Nanobody mutations against a bacterial ribonuclease P protein

Target, the protein component of a bacterial ribonuclease P: METDGLERFPKEERISKWKEIERVLREGESLRGSFFTLFIRRAERRRFGILTKKIKGGVKRNKLRRRLREIYRKEKKWMEDGIEIVVVVGKEALEKTYWELREEFLGLLKKGGYWKGPS

Starting nanobody (VHH): EVQLVESGGGLVQPGGSLRLSCTTSTSSLRFSLMGWYRQAPGKQRELVASITVDDFTLYADSMKGRFTISRDNARNTVFLEMNNLTTEDTAVYYCNAADTSNAYLKEDYWGQGTQVTVSS

Predicted structure:
């Protein structure tokens, strides 16, 4: 329902192949937070991937992935262009609200210098 | 100077098991990613398994179910448990460590490798 025309998450922006994931993990800047770690690699195009660490239950895992995708989809216009982001997230994130996840995600982007939006 | 020292390679029969170890000369928590790669004669070096500083594990699809990567940060050591080995697992196994906490000073270290030979 909250789809802005420019806030889509198309397939070409997704990272799912293990070789691509490994490259971002190995070459990207790591930004460690309380609930998750971001690995960010400069590239020619914007891409986003989510790695869930030992989260029991497909329903819980998919809900968390959906919330992180929504944050990315809504906030990517405020991010630097040409970055690939991989989020490594554990069970601690299951207990957080959407807004707490968003606050940490944006906070890490700001810390790393990848945020161009409002303070 | 960062050094990575692999051990635990050797000769093993098909169906056997080996445990590889990689010890770093500095704190292993320094590295955002550590992992194991292998290179068989005439082939390109390929990922076997990686482990992030947060203990997320990543395995190449062909290794899933047989190999387990783990780390012991108190000993600055990363392990690879290899089970149900076949002759196709014969290769030199290399430890890799990456420090990517600084976007401008990314560092990538490799061990000298340890030979694993699976042979009757």
């Amino acid at each position: 329902m909250e789809t802005d025309g420019l806030e889509r998450f198309p397939k070409e922006e997704r990272i799912s192949k293990w070789k691509e994931i490994e490259r971002v993990l190995r070459e990207g800047e790591s930004l460690r937070g309380s609930f998750f770690t971001l690995f960010i690699r400069r590239a020619e195009r914007r891409r986003f991937g989510i790695l869930t660490k030992k989260i029991k239950g497909g329903v819980k895992r998919n809900k968390l992935r959906r919330r992180l995708r929504e944050i990315y989809r809504k906030e990517k216009k405020w991010m630097e262009d040409g970055i690939e982001i991989v989020v490594v997230v554990g069970k601690e994130a299951l207990e957080k609200t959407y807004w707490e996840l968003r606050e940490e995600f944006l906070g890490l982007l700001k810390k790393g210098g990848y945020w161009k939006g409002p303070s | 100077e960062v050094q990575l020292v692999e051990s635990g390679g050797g000769l093993v029969q098909p169906g056997g098991s080996l445990r590889l170890s990689c010890t770093t000369s500095t704190s292993s928590l320094r590295f955002s990613l550590m992992g194991w790669y292998r290179q068989a004669p005439g082939k390109q070096r390929e990922l076997v398994a990686s482990i992030t500083v947060d203990d997320f594990t990543l395995y190449a699809d062909s290794m899933k179910g047989r190999f387990t990567i783990s780390r012991d940060n108190a000993r600055n050591t990363v392990f690879l448990e290899m089970n149900n080995l076949t002759t196709e697992d014969t290769a030199v196994y290399y430890c890799n460590a990456a420090d990517t906490s600084n976007a401008y000073l990314k560092e990538d270290y490799w061990g000298q490798g340890t030979q694993v030979t699976v042979s009757s």

The target site spans a helix bearing Trp18, Glu22, Leu25 and Arg26, a strand bearing Glu29, Ser30 and Arg32, and neighbouring strands and loops around Thr37, Leu51 and Val88. All structures and outcomes here come from comparing computed models, not from measurement. Numbering is sequential along each chain, with no antibody scheme. Each variant mutates the reference, the best binder so far, which is initially the starting nanobody.

Variant 1. Provided p.Thr100Asp is present, the binder's grip on the target is predicted to hold. In CDR3, Thr100 hydrogen-bonds to the backbone of target Gly28 and Ser30. Aspartate gives up Gly28, bonds to Ser30 and forms a salt bridge with target Arg32. Binder Leu29 gains a backbone bond to Arg32, while binder Asn96 loses its bond to target Arg26. Gains and losses seem to cancel, and the reference stays.

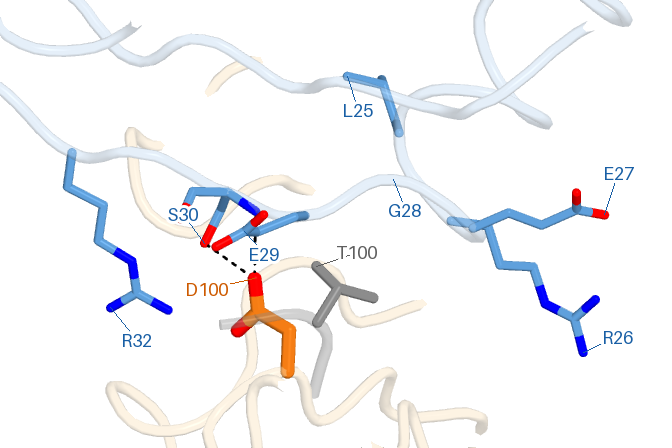
Close-up of p.Thr100Asp, with the old side chain gray, the new one orange, and target residues including Gly28, Ser30 and Arg32 blue. Here and below, any dashes link polar atoms that lie close in one sampled model; the text counts only contacts that most of the models share.

Variant 2. The predicted effect of p.Leu33Ile is that binding gets neither stronger nor weaker. Both isomers at this CDR1 position rest against target Leu25 and Arg26, so in this setting the shifted branch preserves the contacts. Leucine stays.

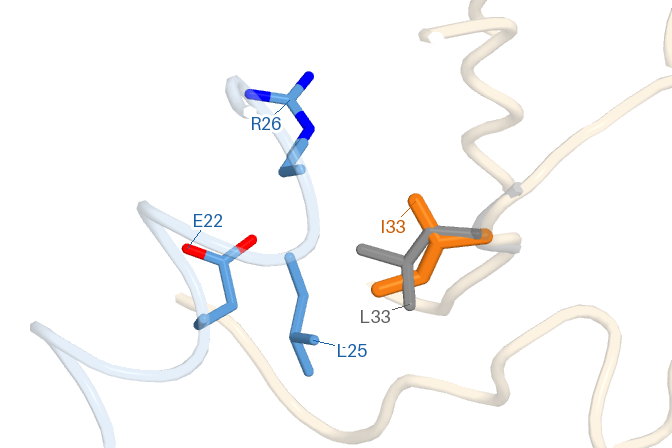
p.Leu33Ile beside target Glu22, Leu25 and Arg26.

Variant 3. With p.Asp54Trp, the modelled complex seems more loosely bound. In CDR2, Asp54 makes a salt bridge with target Arg32, a hydrogen bond to Thr37 and a backbone bond to Lys53. The variant cannot be placed reliably, but a bulky, uncharged ring is plausibly a poor substitute for the acid. The mutation is dropped.

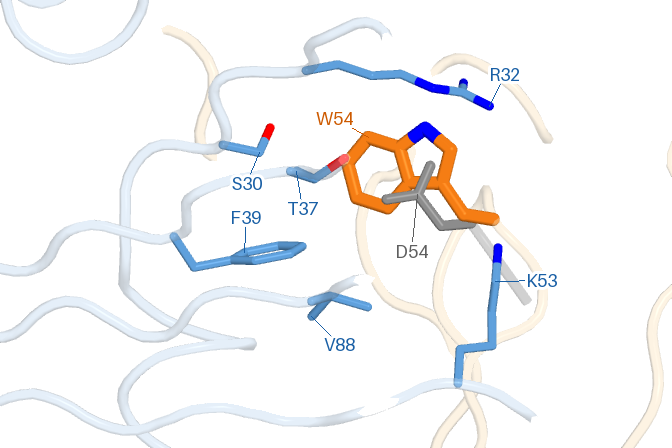
p.Asp54Trp laid onto the reference pose, with target Arg32, Thr37 and Lys53.

Variant 4. Provided p.Asn96Glu is present, the binder's hold is expected to loosen. Asn96 in CDR3 hydrogen-bonds to target Arg26, whereas glutamate finds no lasting partner despite its complementary charge. Binder Asp108 already pairs with that arginine, so a second acid may be unwelcome. Asparagine stays.

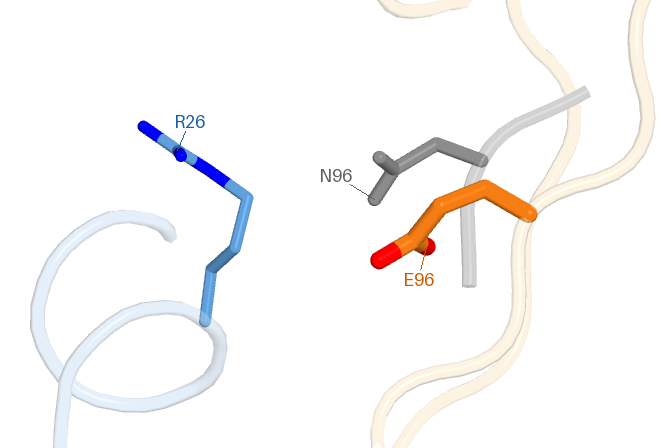
p.Asn96Glu beside target Arg26.

Variant 5. The expected effect of p.Thr100Ala with p.Asp108Pro is that binding gets much weaker. These CDR3 mutations remove the hydroxyl that bonds to target Gly28 and the acid that pairs with target Arg26, and proline may also distort the loop. No dependable binding arrangement emerges, and the blame cannot be divided. Both are dropped.

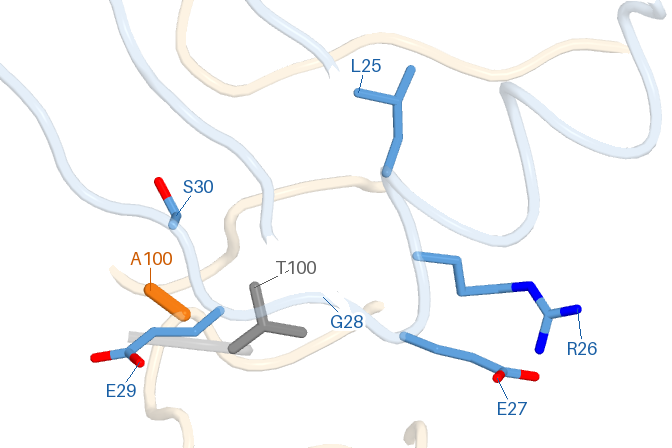
p.Thr100Ala beside target Leu25 through Ser30.

Variant 6. With p.Thr100Asn, the computed complex seems about as tightly bound. Asparagine keeps threonine's contacts with target Gly28 and Ser30 and adds bonds to the backbone of Leu25 and Arg26, while binder Lys106 leaves target Glu27. The extra hydrogen bonds bring no clear net gain, and the reference stays.

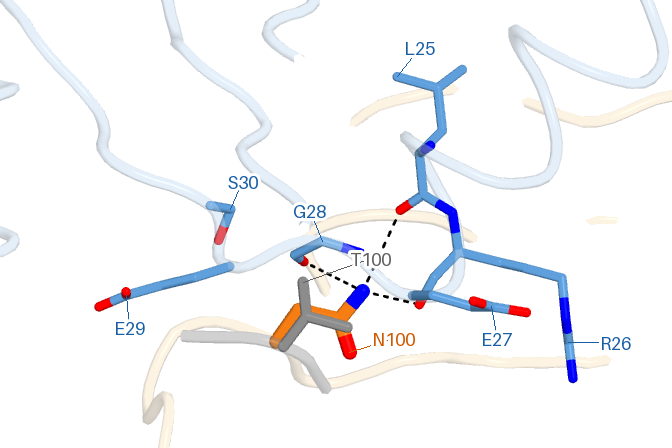
p.Thr100Asn beside target Leu25, Arg26, Gly28 and Ser30.

Variant 7. Provided p.Phe56Glu is present, the binder's hold is predicted to loosen sharply. The CDR2 phenylalanine lies against target Leu51, Thr52, Lys53 and Val88. The variant's placement is uncertain, but exchanging a ring for a charge on this largely nonpolar patch probably sacrifices packing and makes burial costly. The mutation is dropped.

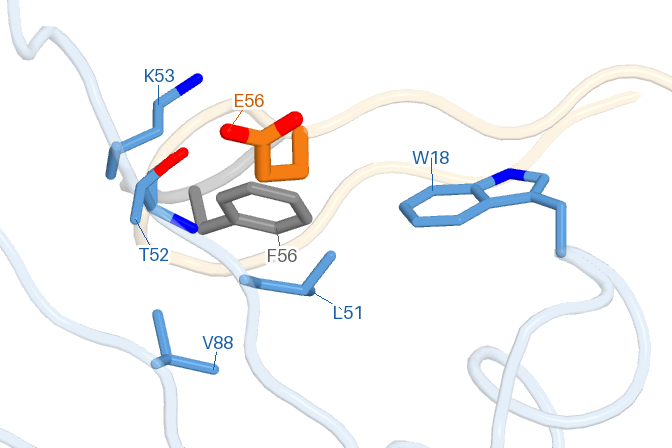
p.Phe56Glu beside target Leu51, Thr52, Lys53 and Val88.

Variant 8. The predicted effect of p.Ser101Asn with p.Lys106Tyr is that binding gets far weaker. In CDR3, Ser101 only grazes target Glu29 and Ser30, while Lys106 leans on target Glu27. Losing a positive charge beside that acid could matter, but the variant has no trustworthy placement and this pair isolates neither mutation. Neither is kept.

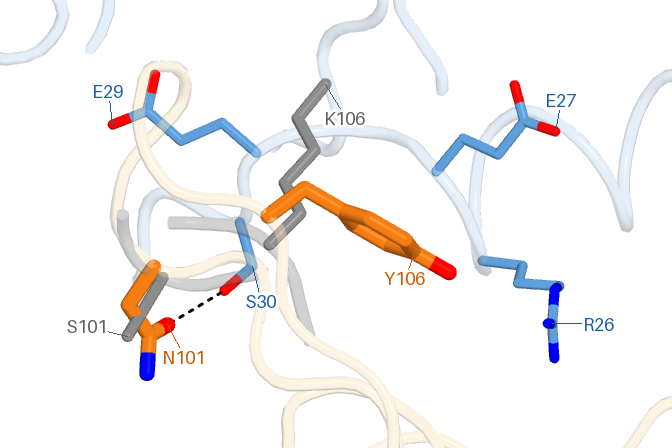
p.Lys106Tyr and p.Ser101Asn beside target Arg26, Glu27, Glu29 and Ser30.

Variant 9. With p.Ser50Thr, the modelled complex seems about as firmly bound. Ser50 in CDR2 hardly reaches target Glu22, and threonine makes no consistent contact. Elsewhere, binder Thr100 gains a bond to the target Ser30 backbone and binder Lys106 loses target Glu27. Serine stays.

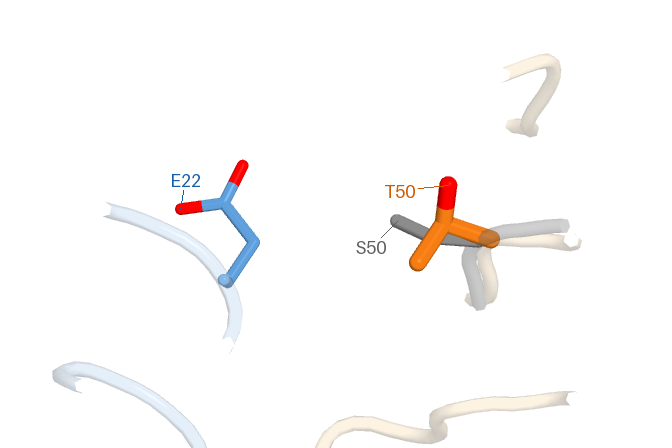
p.Ser50Thr beside target Glu22.

Variant 10. Provided p.Ser50Asp is present, the binder's grip is expected to hold. Aspartate forms a salt bridge with target Arg26 but also sits near the negative charge of target Glu22. Attraction and repulsion probably offset each other, and the reference is unchanged.

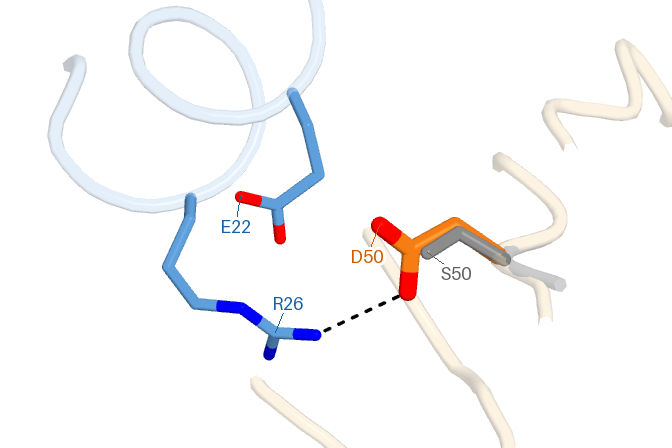
p.Ser50Asp beside target Glu22 and Arg26.

Variant 11. The computed effect of p.Phe56Tyr is that binding gets stronger. Tyrosine preserves the ring's packing against target Leu51, Thr52, Lys53 and Val88, and binder Ser101 gains a backbone hydrogen bond to target Ser30. The added hydroxyl shows no bonding partner, so the local contacts do not explain the gain. This variant becomes the reference.

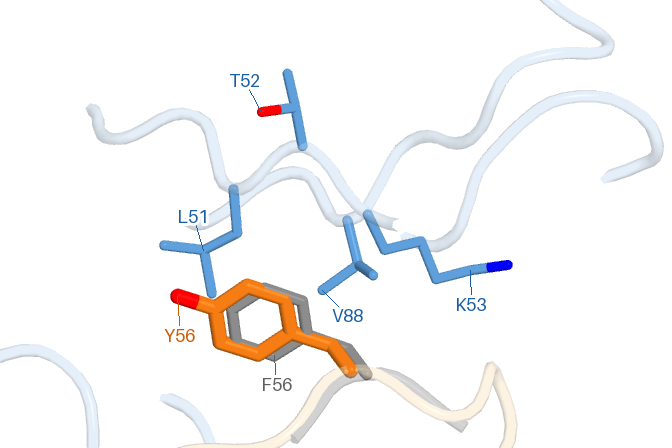
p.Phe56Tyr beside target Leu51, Thr52, Lys53 and Val88.

Variant 12. With p.Asn96Gln and p.Ser101Thr, the predicted complex seems about as tightly bound. Gln96 merely brushes target Arg26, where asparagine makes a hydrogen bond, and Thr101 loses the backbone bond to target Ser30. Binder framework Tyr37 also loses a bond it makes to Arg26 in the reference. The contacts do not explain why these losses are tolerated. Neither mutation is kept.

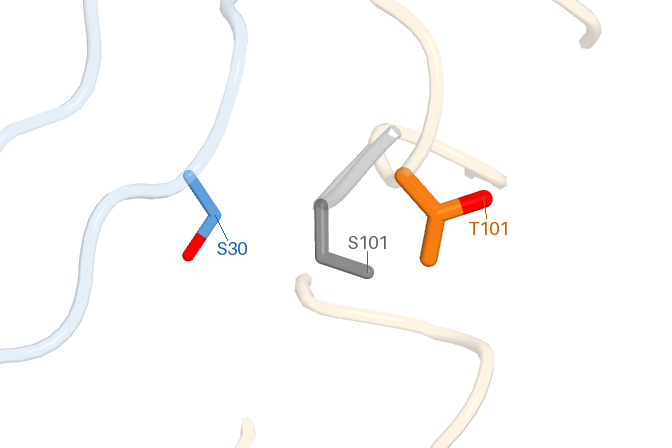
p.Ser101Thr beside target Ser30.

Variant 13. Provided p.Ala98Ile is present, the binder's hold is predicted to tighten. Ala98 in CDR3 has no stable contact, but isoleucine reaches target Arg26 and lies against it. Arginine offers a long surface as well as a charge, and covering it plausibly outweighs the loss of a hydrogen bond between binder Asp61 and target Trp18. Ile98 joins Tyr56 in the reference.

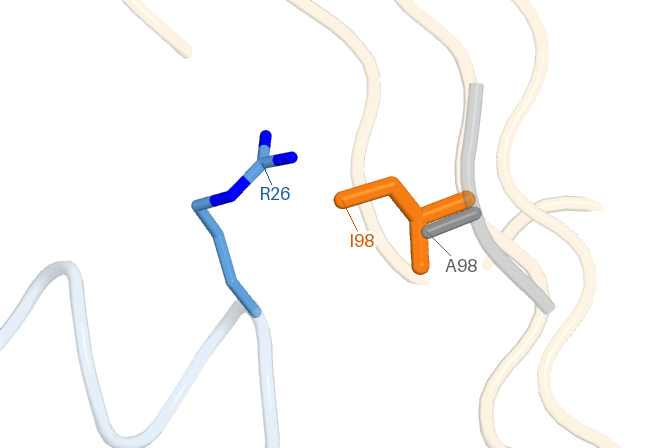
p.Ala98Ile beside target Arg26.

Variant 14. The expected effect of p.Asn96Tyr is that binding gets much weaker. Tyrosine loses the bond to target Arg26 and only skims target Glu22. Binder Tyr37 and Asp108 lose their bonds to Arg26 too, and binder Thr100 loses one to target Ser30, although the Asp61 bond to target Trp18 returns. The large ring probably disrupts the polar network around the arginine. Asparagine stays.

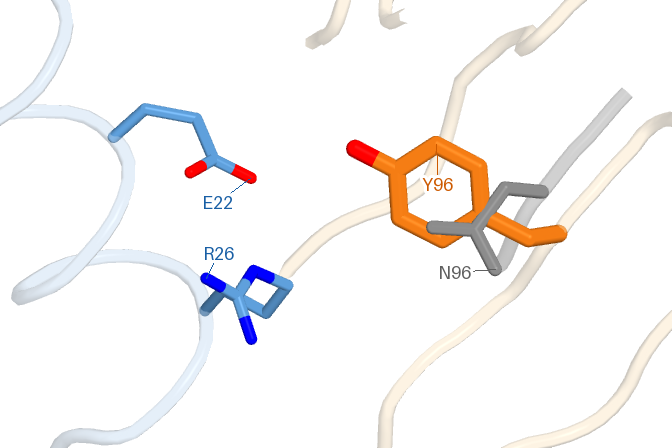
p.Asn96Tyr beside target Glu22 and Arg26.

Variant 15. With p.Ser101Asn, the modelled complex seems about as tightly bound. A side-chain hydrogen bond to target Ser30 replaces the backbone one, apparently an even trade, and the reference stays. This casts suspicion on p.Lys106Tyr in variant 8, though the reference has changed since then.

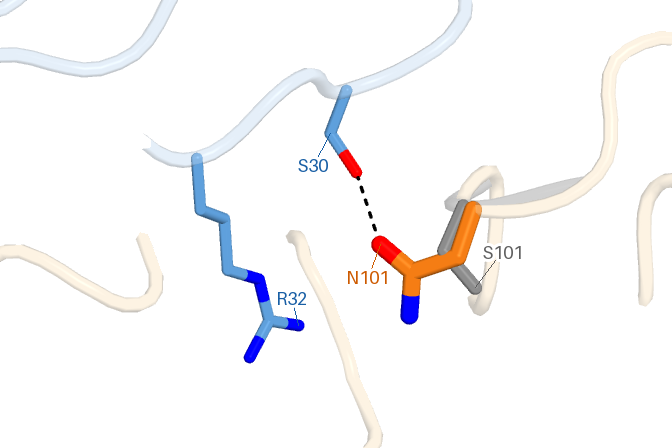
p.Ser101Asn beside target Ser30 and Arg32.

Variant 16. Provided p.Val53Leu and p.Ala103Arg are present, the binder's hold is expected to tighten. In CDR2, Leu53 rests on target Arg32 as valine does. In CDR3, Arg103 keeps alanine's packing against target Glu29 and adds a salt bridge to it and a hydrogen bond to the target Gly112 backbone. It also approaches the like charge of target Arg42, and binder Thr100 loses a bond to target Ser30. The new bonds may explain the gain, but neither mutation is tested alone. Both enter the reference.

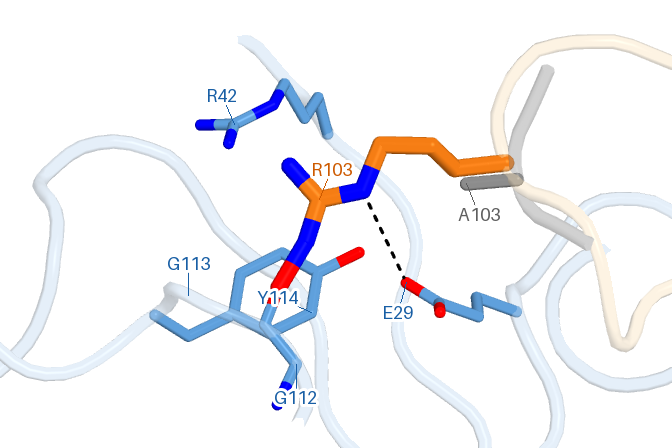
p.Ala103Arg beside target Glu29, Arg42 and Gly112.

Variant 17. The predicted effect of p.Asp54Glu is that binding gets stronger. Glutamate keeps the hydrogen bond to target Thr37 and trades contacts with target Lys53 for packing against Val88, Val89 and Gly90. Binder Asp55 takes up target Lys53, binder Tyr56 shifts from that lysine to target Thr52, and binder Thr52 moves from target Leu25 to Val88. The extra methylene seems to let CDR2 settle more favorably while retaining an acid. The mutation is carried forward.

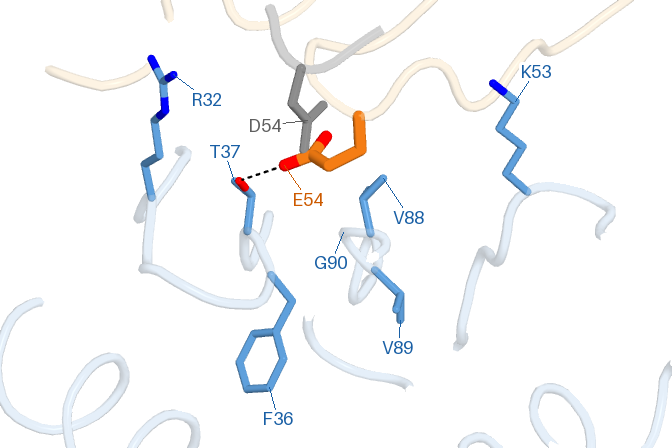
p.Asp54Glu beside target Thr37, Lys53, Val88, Val89 and Gly90.

Variant 18. With p.Leu33Ile, the computed complex seems far more loosely bound. Isoleucine keeps target Leu25 but now exchanges Arg26 for Phe39. The same mutation is neutral in variant 2, where the Arg26 contact survives. The intervening mutations may leave less room for a β-branched side chain, so tolerance in one design need not transfer to another. Leucine stays.

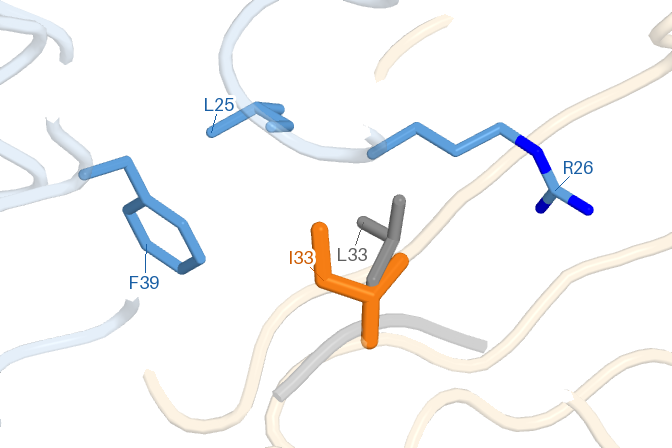
p.Leu33Ile beside target Leu25, Arg26 and Phe39.

The best design is variant 17, which carries p.Val53Leu, p.Asp54Glu, p.Phe56Tyr, p.Ala98Ile and p.Ala103Arg. It has a confidently modelled interface and is predicted to bind far better than the starting nanobody.

Final sequence: EVQLVESGGGLVQPGGSLRLSCTTSTSSLRFSLMGWYRQAPGKQRELVASITLEDYTLYADSMKGRFTISRDNARNTVFLEMNNLTTEDTAVYYCNAIDTSNRYLKEDYWGQGTQVTVSS

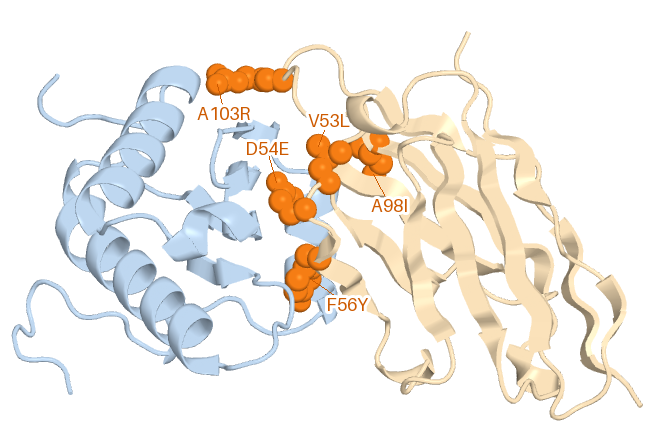
The whole final complex, with the target pale blue, the binder pale orange, and side chains that differ from the start as orange spheres.

The predictions favor a binder that surrounds target Arg26, with hydrogen bonds from Tyr37 and Asn96, a salt bridge from Asp108, and nonpolar packing from Leu33 and Ile98. In CDR2 they favor an aromatic ring at 56, preferably tyrosine, against target Leu51, and glutamate at 54 reaching target Thr37 and Val88. Binder Leu53 and Arg103 are favored as a pair, meeting target Arg32 and Glu29 respectively. Binder Leu47 and Leu58 cover target Trp18 and Glu22, though no variant tests them.

Small polar side chains suit binder positions 50, 100 and 101, where added hydrogen bonds or salt bridges bring no clear predicted benefit. The predictions disfavor bulky rings at binder positions 54 and 96, glutamate at 56 or 96, and isoleucine at 33 in the final design. They also argue for keeping binder Lys106 and Asp108, although that evidence comes only from paired mutations.